# A nanobody against an Immunity protein 63 domain

The target is an Immunity protein 63 domain-containing protein from Tardiphaga.

Target sequence: MTPLEQVDHRIRVLAARIHAPEELLPGYRHVDSGRALIEHDGHFHYMFVERGERYDMRTTDDLDELMYWTFETITSAMAGTYELMHRNSNAGDIRRLRFAHQLALLGRLDPAWADRCRAGLDDILSRHPYVDGR

Starting nanobody (numbered sequentially, not by an antibody scheme): AVQLQASGGGFVQPGGSLRLSCAASGFTFSRYTMGWFRQAPGKEREFVSAILWGGRLTYYADSVKGRFTISRDNSKNTVYLQMNSLRAEDTATYYCAAVGSFPSPDPPNFYWGQGTQVTVSS

A model of the two together, with the target as the first chain:
Amino acid sequence: MTPLEQVDHRIRVLAARIHAPEELLPGYRHVDSGRALIEHDGHFHYMFVERGERYDMRTTDDLDELMYWTFETITSAMAGTYELMHRNSNAGDIRRLRFAHQLALLGRLDPAWADRCRAGLDDILSRHPYVDGR
Amino acid sequence: AVQLQASGGGFVQPGGSLRLSCAASGFTFSRYTMGWFRQAPGKEREFVSAILWGGRLTYYADSVKGRFTISRDNSKNTVYLQMNSLRAEDTATYYCAAVGSFPSPDPPNFYWGQGTQVTVSS
């Protein structure tokens, strides 16, 4: 099994646990704009593509790190869509529902991933505290 | 600073059709889930439809399923709402909206466009 075949297999196993839509999974050759692309040239490269241009490239040899980047992205998208569809115009800060949903999804995959994500979300909130009632 | 400009509203008889457009600027359009909301006089804004960045995954409020179709063209930074079989209860100001779908340090605030009026009446 090639390195990318191993990656794809692992991603599909994890995606099934959280019912992640197929459309949110990364590609390996060509992807639509805004979709993640994973390449391997002796190292794993995780990036996004916009109109043929690659951006936000990250590189790792650690499969667990690659899986975290992948599922942080997938669960962020799932949580954003969840919040949009369940939004109430009288609700507090919309990020409360979104962040809670993302952490729940990650926690079903790996509690350590949820902890790591929470630390990142706490950093965002230190700079952009919740604003309820607006 | 994000701008979302909705257009294509108007007056239409029941059973008619309209196509709304929302031109976007000030953000990387392909990184955002786009949506449509509407607000009738005296009512809260309500969800109508959403489309993820890839353009293939879509969602609809029950009240519009089968009648409305959302689509997007990332090369034009534009999202569309095709509205068919319009009814009096579809009368509202329609707003396009955006929400970040990727792990970005950008603020997660929801973006709202200026609305376009749709009036369905005899």

All structures and binding outcomes described here are computed predictions, not measurements.

## CDR1 and its neighbouring loops

The first mutant combines Arg31→Met, Trp53→Tyr and Ser101→Glu in the nanobody. Arg31 forms a salt bridge with target Asp56 and both packs against and hydrogen-bonds to target Tyr55. Trp53 rests on target Leu24, Gly34 and Ala77, while Ser101 only grazes the surface.

Predicted affinity is lower, and the starting design remains the parent sequence. Met31 keeps just the packing on target Tyr55, Tyr53 reaches only target Gly34, and Glu101 forms no salt bridge with nearby target Arg98. Either the lost charge pair or the reduced packing could be responsible.

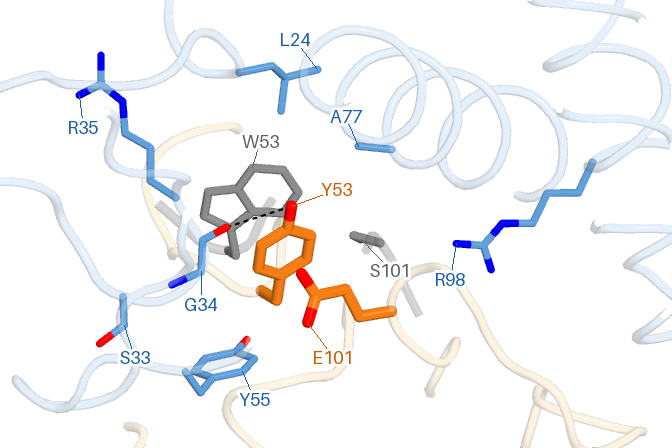
Trp53→Tyr and Ser101→Glu near target Leu24, Gly34, Ala77 and Arg98, with old side chains gray, new ones orange and target residues blue. Only one of the repeated predictions is pictured each time, with dashes for its possible hydrogen bonds; the discussion ignores those that don't recur across predictions.

Thr28→Ile, Ser101→Ala and Phe102→Tyr come next. Thr28 brushes target Glu50, Ser101 lies loosely by target Ser76, Ala77 and Arg98, and Phe102 packs against target Phe48 and Thr73.

This mutant is predicted to bind more tightly and becomes the parent sequence. Ile28 lies against target Glu50 and Tyr55, and Ala101 against target Ala77, whereas Tyr102 makes only glancing contacts. Added nonpolar packing is a plausible cause, though the comparison cannot divide the credit.

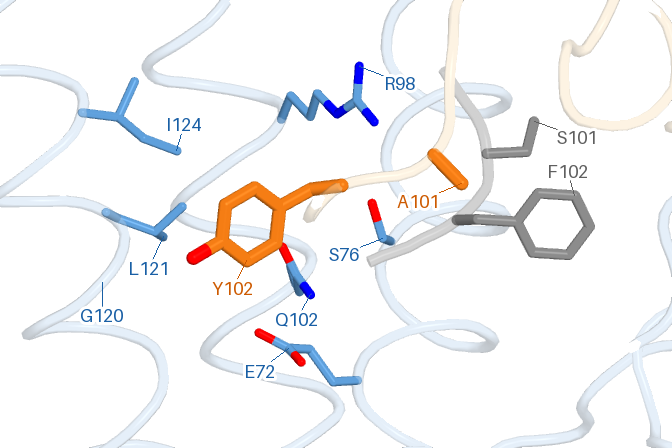
Phe102→Tyr and Ser101→Ala near target Glu72, Ser76 and Arg98, with the old binder laid onto the new pose.

The third mutant carries Ile28→Leu, Ser30→Thr and Val99→Thr. Ile28 contacts target Glu50 and Tyr55, Ser30 hydrogen-bonds to target Glu50 and the Gly34 backbone, and Val99 sits on target Gly80 and Leu84.

It comes out behind in the prediction. Leu28 hardly reaches target Tyr55, and Thr30 loses the bond to target Gly34. These CDR1 losses seem to outweigh a new hydrogen bond from Thr99 to target Arg98.

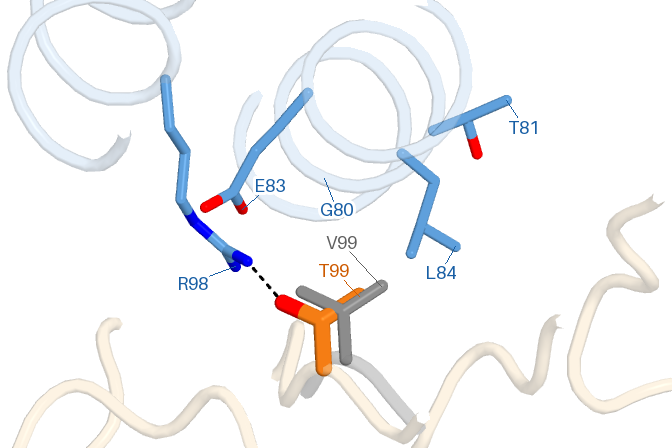
Val99→Thr beside target Gly80, Leu84 and Arg98.

Ile28→Thr alone restores the starting residue where isoleucine meets target Glu50 and Tyr55. Predicted binding is reduced. Threonine still touches Glu50 but no longer packs against Tyr55, and binder Ser30 and Ala101 also lose contacts. Isoleucine probably suits this spot because its larger hydrocarbon surface can reach the aromatic ring.

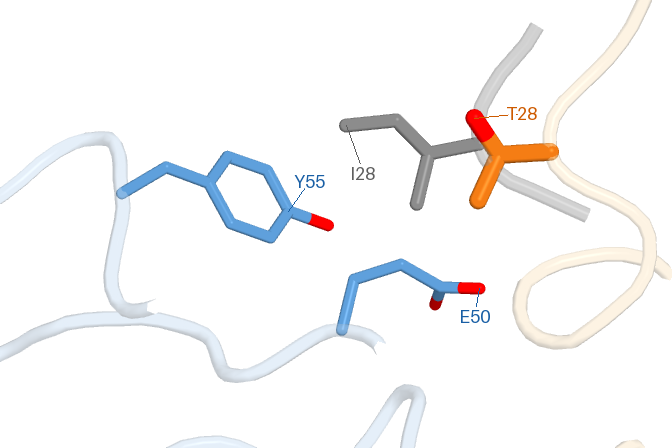
Ile28→Thr against target Glu50 and Tyr55.

## Along the target's helices and strands

Thr33→Asp, Leu52→Asp and Pro107→Gly alter all three binding loops. Thr33 hydrogen-bonds to target Thr81, Leu52 nestles against target Pro21, Glu23 and Leu24, and Pro107 meets target Ile124 and His128.

The combination is predicted to be severely damaging. The pose shifts, Asp33 loses the hydrogen bond, and Asp52 and Gly107 keep only faint contact. A carboxylate is probably a poor replacement for leucine beside nonpolar residues and a glutamate, and glycine may loosen CDR3.

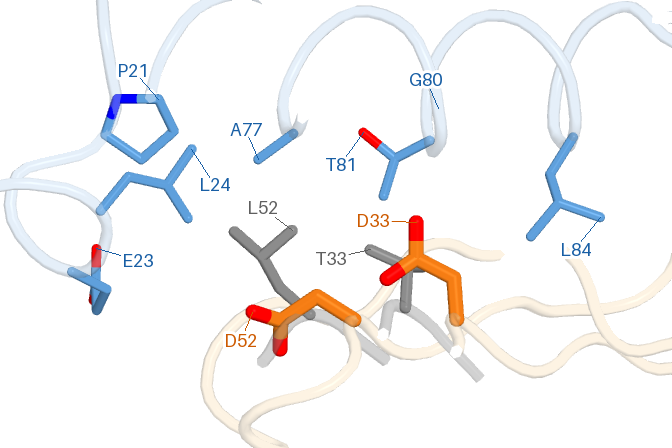
Thr33→Asp and Leu52→Asp with target Pro21, Glu23, Leu24 and Thr81.

Another mutant joins Arg31→Asn, Gly54→Tyr and Gly100→Lys. In the parent sequence, Arg31 lies on target Gly34 and Phe48 and pairs with target Asp56. The backbones of Gly54 and Gly100 bond to target Glu23 and Arg98, respectively.

Predicted affinity is far lower. Tyr54 adds packing on target Glu23 and Arg35, but Asn31 scarcely reaches the target. Lys100 keeps its backbone bond while bringing a positive charge near target Arg98, which may compound the loss of the salt bridge.

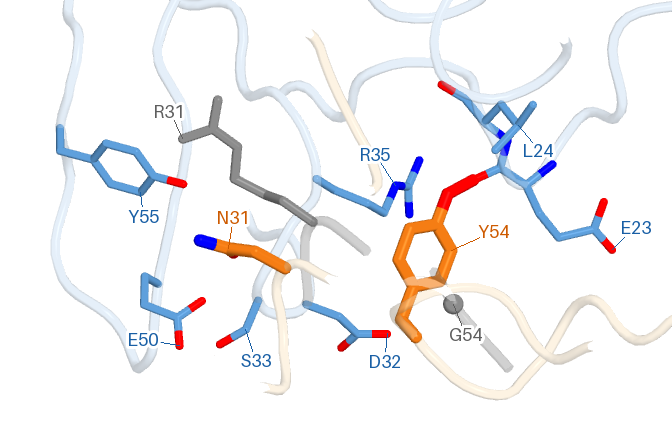
Gly54→Tyr and Arg31→Asn with target Glu23, Arg35, Glu50 and Tyr55.

Arg31→Trp changes only the CDR1 residue facing target Gly34, Phe48 and Asp56. The mutant is predicted to bind more weakly. Tryptophan settles on target Tyr55 instead, and binder Ser30 loses its bond to target Gly34. Aromatic bulk apparently cannot replace arginine's flexible reach and positive charge.

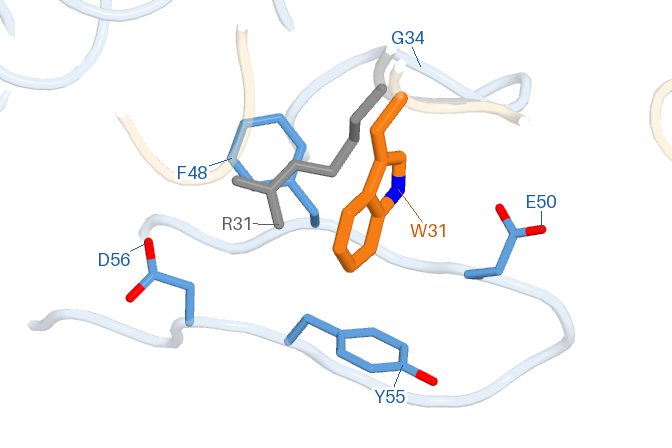
Arg31→Trp among target Gly34, Phe48, Tyr55 and Asp56.

Arg31→Asn is next combined with Arg56→Asn and Pro107→Met. Binder Arg31 and Arg56 form salt bridges with target Asp56 and Asp32, respectively, and Pro107 leans on target Ile124 and His128.

Predicted binding is sharply reduced. Both salt bridges vanish, although Asn56 retains a backbone bond to target Glu23, and Met107 finds no lasting partner. Poorer charge complementarity is a likely contributor, along with the missing proline packing.

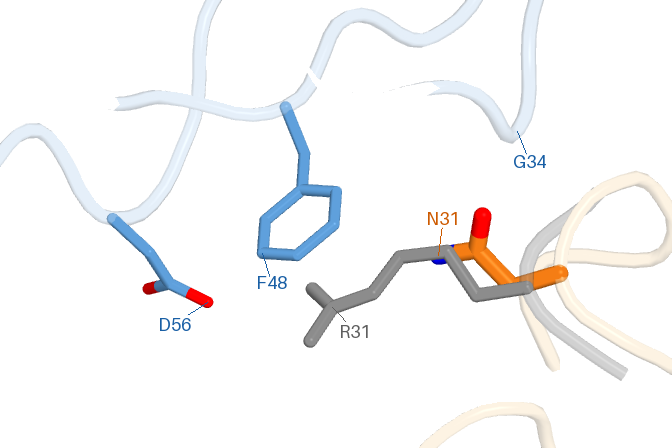
Arg31→Asn beside target Gly34, Phe48 and Asp56.

## CDR3 and the helical face

Tyr102→Arg replaces a CDR3 residue that lightly touches target Glu72, Thr73, Ser76 and Arg98. The mutation is predicted to be tolerated, with binding about unchanged, and the parent sequence keeps tyrosine. Arg102 approaches the like-charged target Arg58 without evident net cost, which suggests that little depends on this side chain.

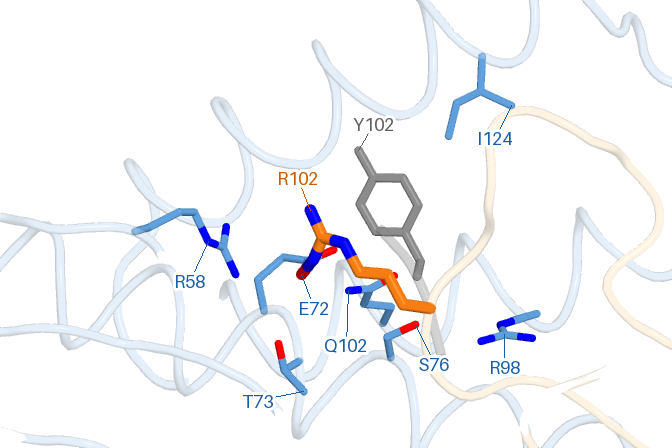
Tyr102→Arg near target Arg58, Glu72, Ser76 and Arg98.

Thr33→Asp, Asn109→Asp and Phe110→Val are made together. Thr33 bonds to target Thr81, Asn109 skims target Arg98, and Phe110 covers target Leu84 and Arg87.

The mutant comes out far behind in the prediction. Neither aspartate makes a firm contact, and Val110 touches target Ile94 in place of the phenylalanine's partners. Placing unpaired charges at the interface may cost hydration that no new bond repays.

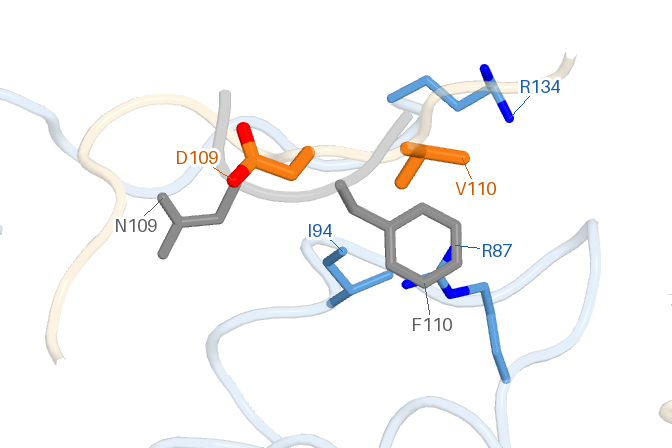
Phe110→Val and Asn109→Asp near target Arg87, Ile94 and Arg134, with the old binder laid onto the new pose.

## The CDR2 turn at target Glu23

Gly55→Arg adds a side chain where the binder's backbone hydrogen-bonds to target Glu23. Predicted affinity is much lower. Despite their opposite charges, Arg55 only grazes the glutamate. The backbone bond is lost, as is the contact of binder Thr33 with target Thr81. The turn may need a conformation that glycine adopts most easily.

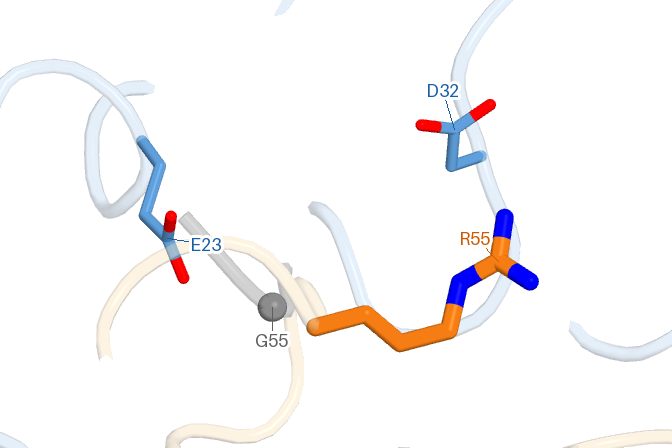
Gly55→Arg with target Glu23 and Asp32.

Gly55→Asn puts a smaller, neutral side chain at the same contact with target Glu23. It is predicted to be strongly damaging. Asn55 has no persistent contact, and the pose shifts. Since two unlike residues both break the bond, backbone geometry or lack of room is a likelier explanation than charge.

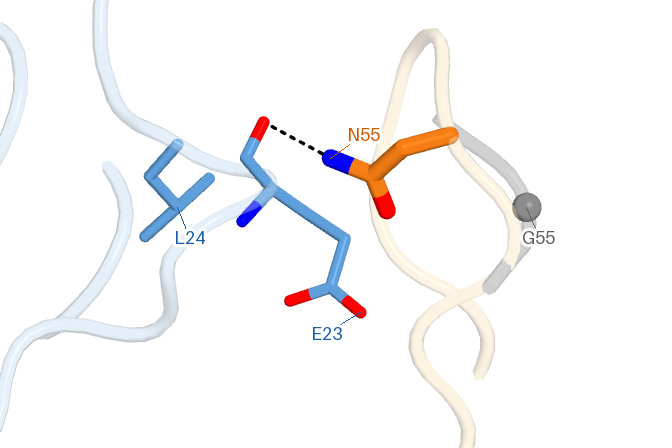
Gly55→Asn with target Glu23 and Leu24.

## CDR2 and the flanks of CDR3

Gly54→Leu, Val99→Gly and Phe110→Leu span two loops. The Gly54 backbone bonds to target Glu23, Val99 rests on target Gly80 and Leu84, and Phe110 on target Leu84 and Arg87.

Predicted binding is improved, and all three mutations enter the parent sequence. Leu54 keeps the backbone bond and adds packing against target Glu23 and Asp32. Gly99 and Leu110 largely lose contact, but the backbone of binder Ala98 now bonds to target Arg87, and binder Thr33 reaches target Leu84. The gain may come from Leu54, from smaller CDR3 residues letting their neighbours approach the target, or from both.

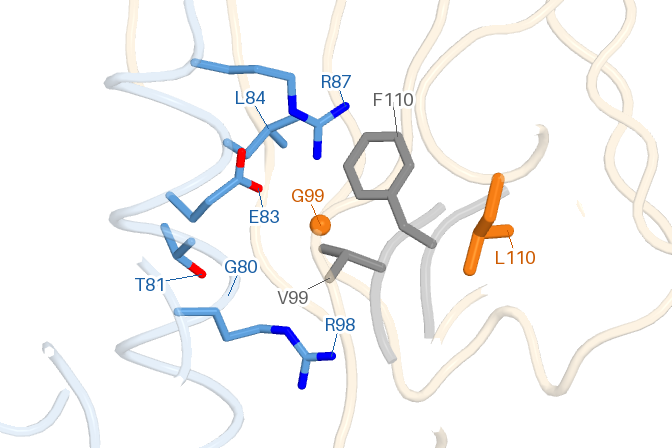
Val99→Gly and Phe110→Leu by target Gly80, Leu84 and Arg87.

Trp53→Pro replaces a large CDR2 side chain lying on target Leu24 and Ala77. The mutation is predicted to be advantageous and is carried forward. Pro53 keeps the Leu24 contact and binder Pro108 gains one with target Ile94, while some packing elsewhere disappears. The contacts alone do not explain the gain, but proline may hold the turn in a suitable shape.

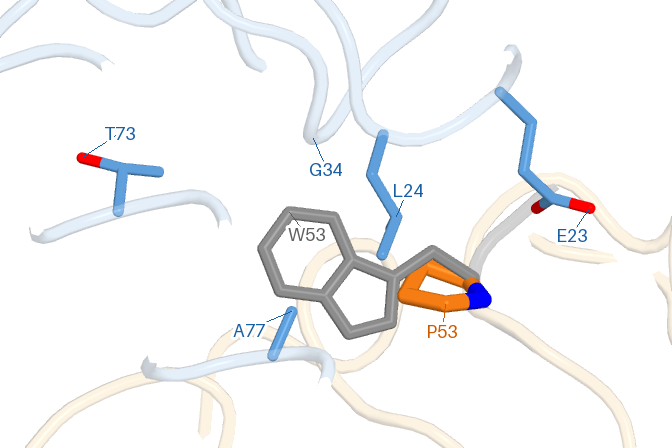
Trp53→Pro near target Glu23, Leu24 and Ala77.

Gly100→Arg enlarges a CDR3 residue in light contact with target Ser76, Ala77, Gly80 and Arg98. The mutant is predicted to bind far more weakly. Arg100 gains a backbone bond to target Arg98, but binder Ile28, Pro53 and Gly55 lose contacts. As may also hold for the earlier lysine, a long cation here probably crowds the interface or repels the target arginine.

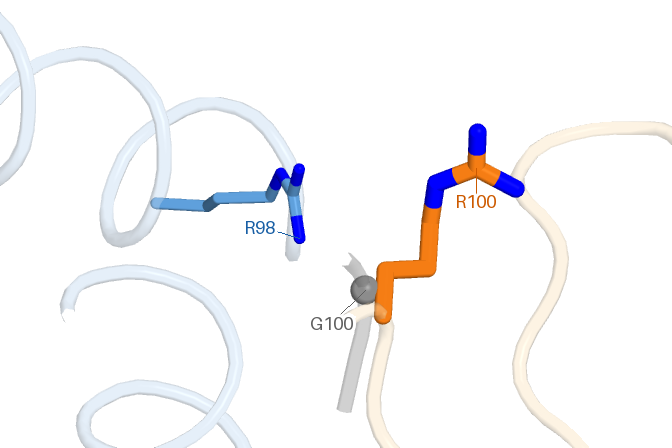
Gly100→Arg beside target Arg98.

Thr33→Asp is now joined by Leu54→Gly and Tyr102→Phe. Thr33 packs against and bonds to target Thr81, Leu54 engages target Glu23 and Arg35, and the Tyr102 backbone bonds to target Ser76 and Arg98.

Predicted binding is greatly reduced. Asp33 hydrogen-bonds to target Thr81 but no longer packs against it, Gly54 loses its hold on target Glu23, and Phe102 has no stable contact. Every mutant containing Asp33 falls far behind, which suggests that the site prefers a neutral residue, although this mutation is never tested alone.

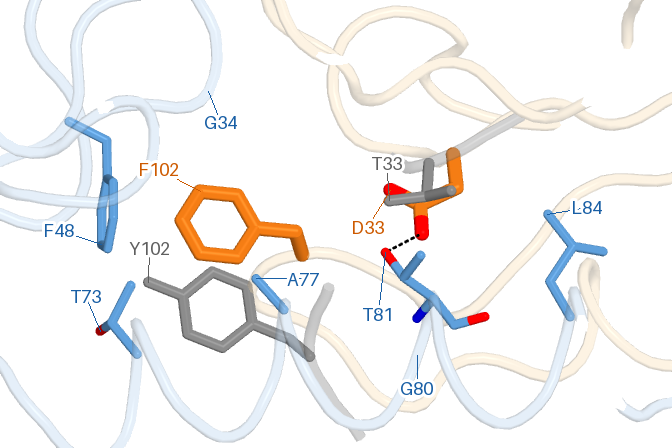
Tyr102→Phe and Thr33→Asp with target Phe48, Thr73 and Thr81.

## The interface as a whole

The best design carries Thr28→Ile, Trp53→Pro, Gly54→Leu, Val99→Gly, Ser101→Ala, Phe102→Tyr and Phe110→Leu. It comes out far ahead of the starting nanobody in the prediction, and its interface is modelled with confidence.

Final sequence: AVQLQASGGGFVQPGGSLRLSCAASGFIFSRYTMGWFRQAPGKEREFVSAILPLGRLTYYADSVKGRFTISRDNSKNTVYLQMNSLRAEDTATYYCAAGGAYPSPDPPNLYWGQGTQVTVSS

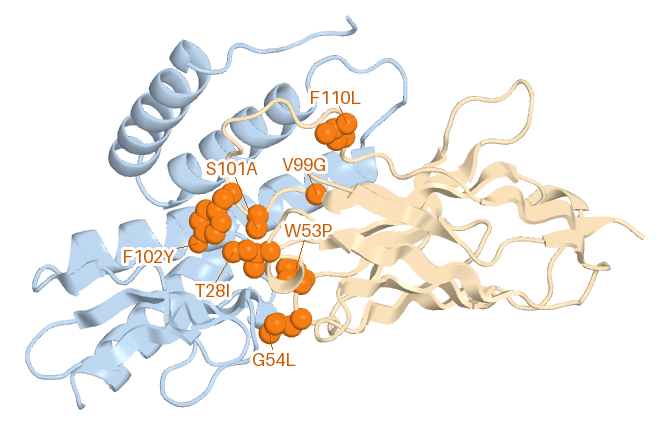
The final complex, with the target pale blue, the binder pale orange and side chains that differ from the start shown as orange spheres.

In CDR1, the predictions favor isoleucine at position 28, against target Glu50 and Tyr55, and arginine at 31. The final model shows that arginine packed on target Gly34 and Phe48 without the earlier salt bridge, so its shape may matter as well as its charge. Small hydroxyl residues appear to suit positions 30 and 33, where they bond to target Glu50 and Thr81, though the evidence comes from combined mutations.

In CDR2, they favor a turn that offers its backbone to target Glu23, with proline at 53 and glycine at 55. Leucines at 52 and 54 supply the surrounding packing. In CDR3, the best design has small residues at 99 to 101 against the target's helical face, and prolines at 103, 105 and 108 in packing roles, while position 102 accepts tyrosine or arginine. Framework Phe37, Phe47 and Trp112 cover target Leu84, Met85 and Arg87, but no mutant tests them.

The predictions argue most clearly against side chains at position 55 and long cations at 100. They also disfavor replacing Arg31 and, less directly, placing aspartate at 33 or 52.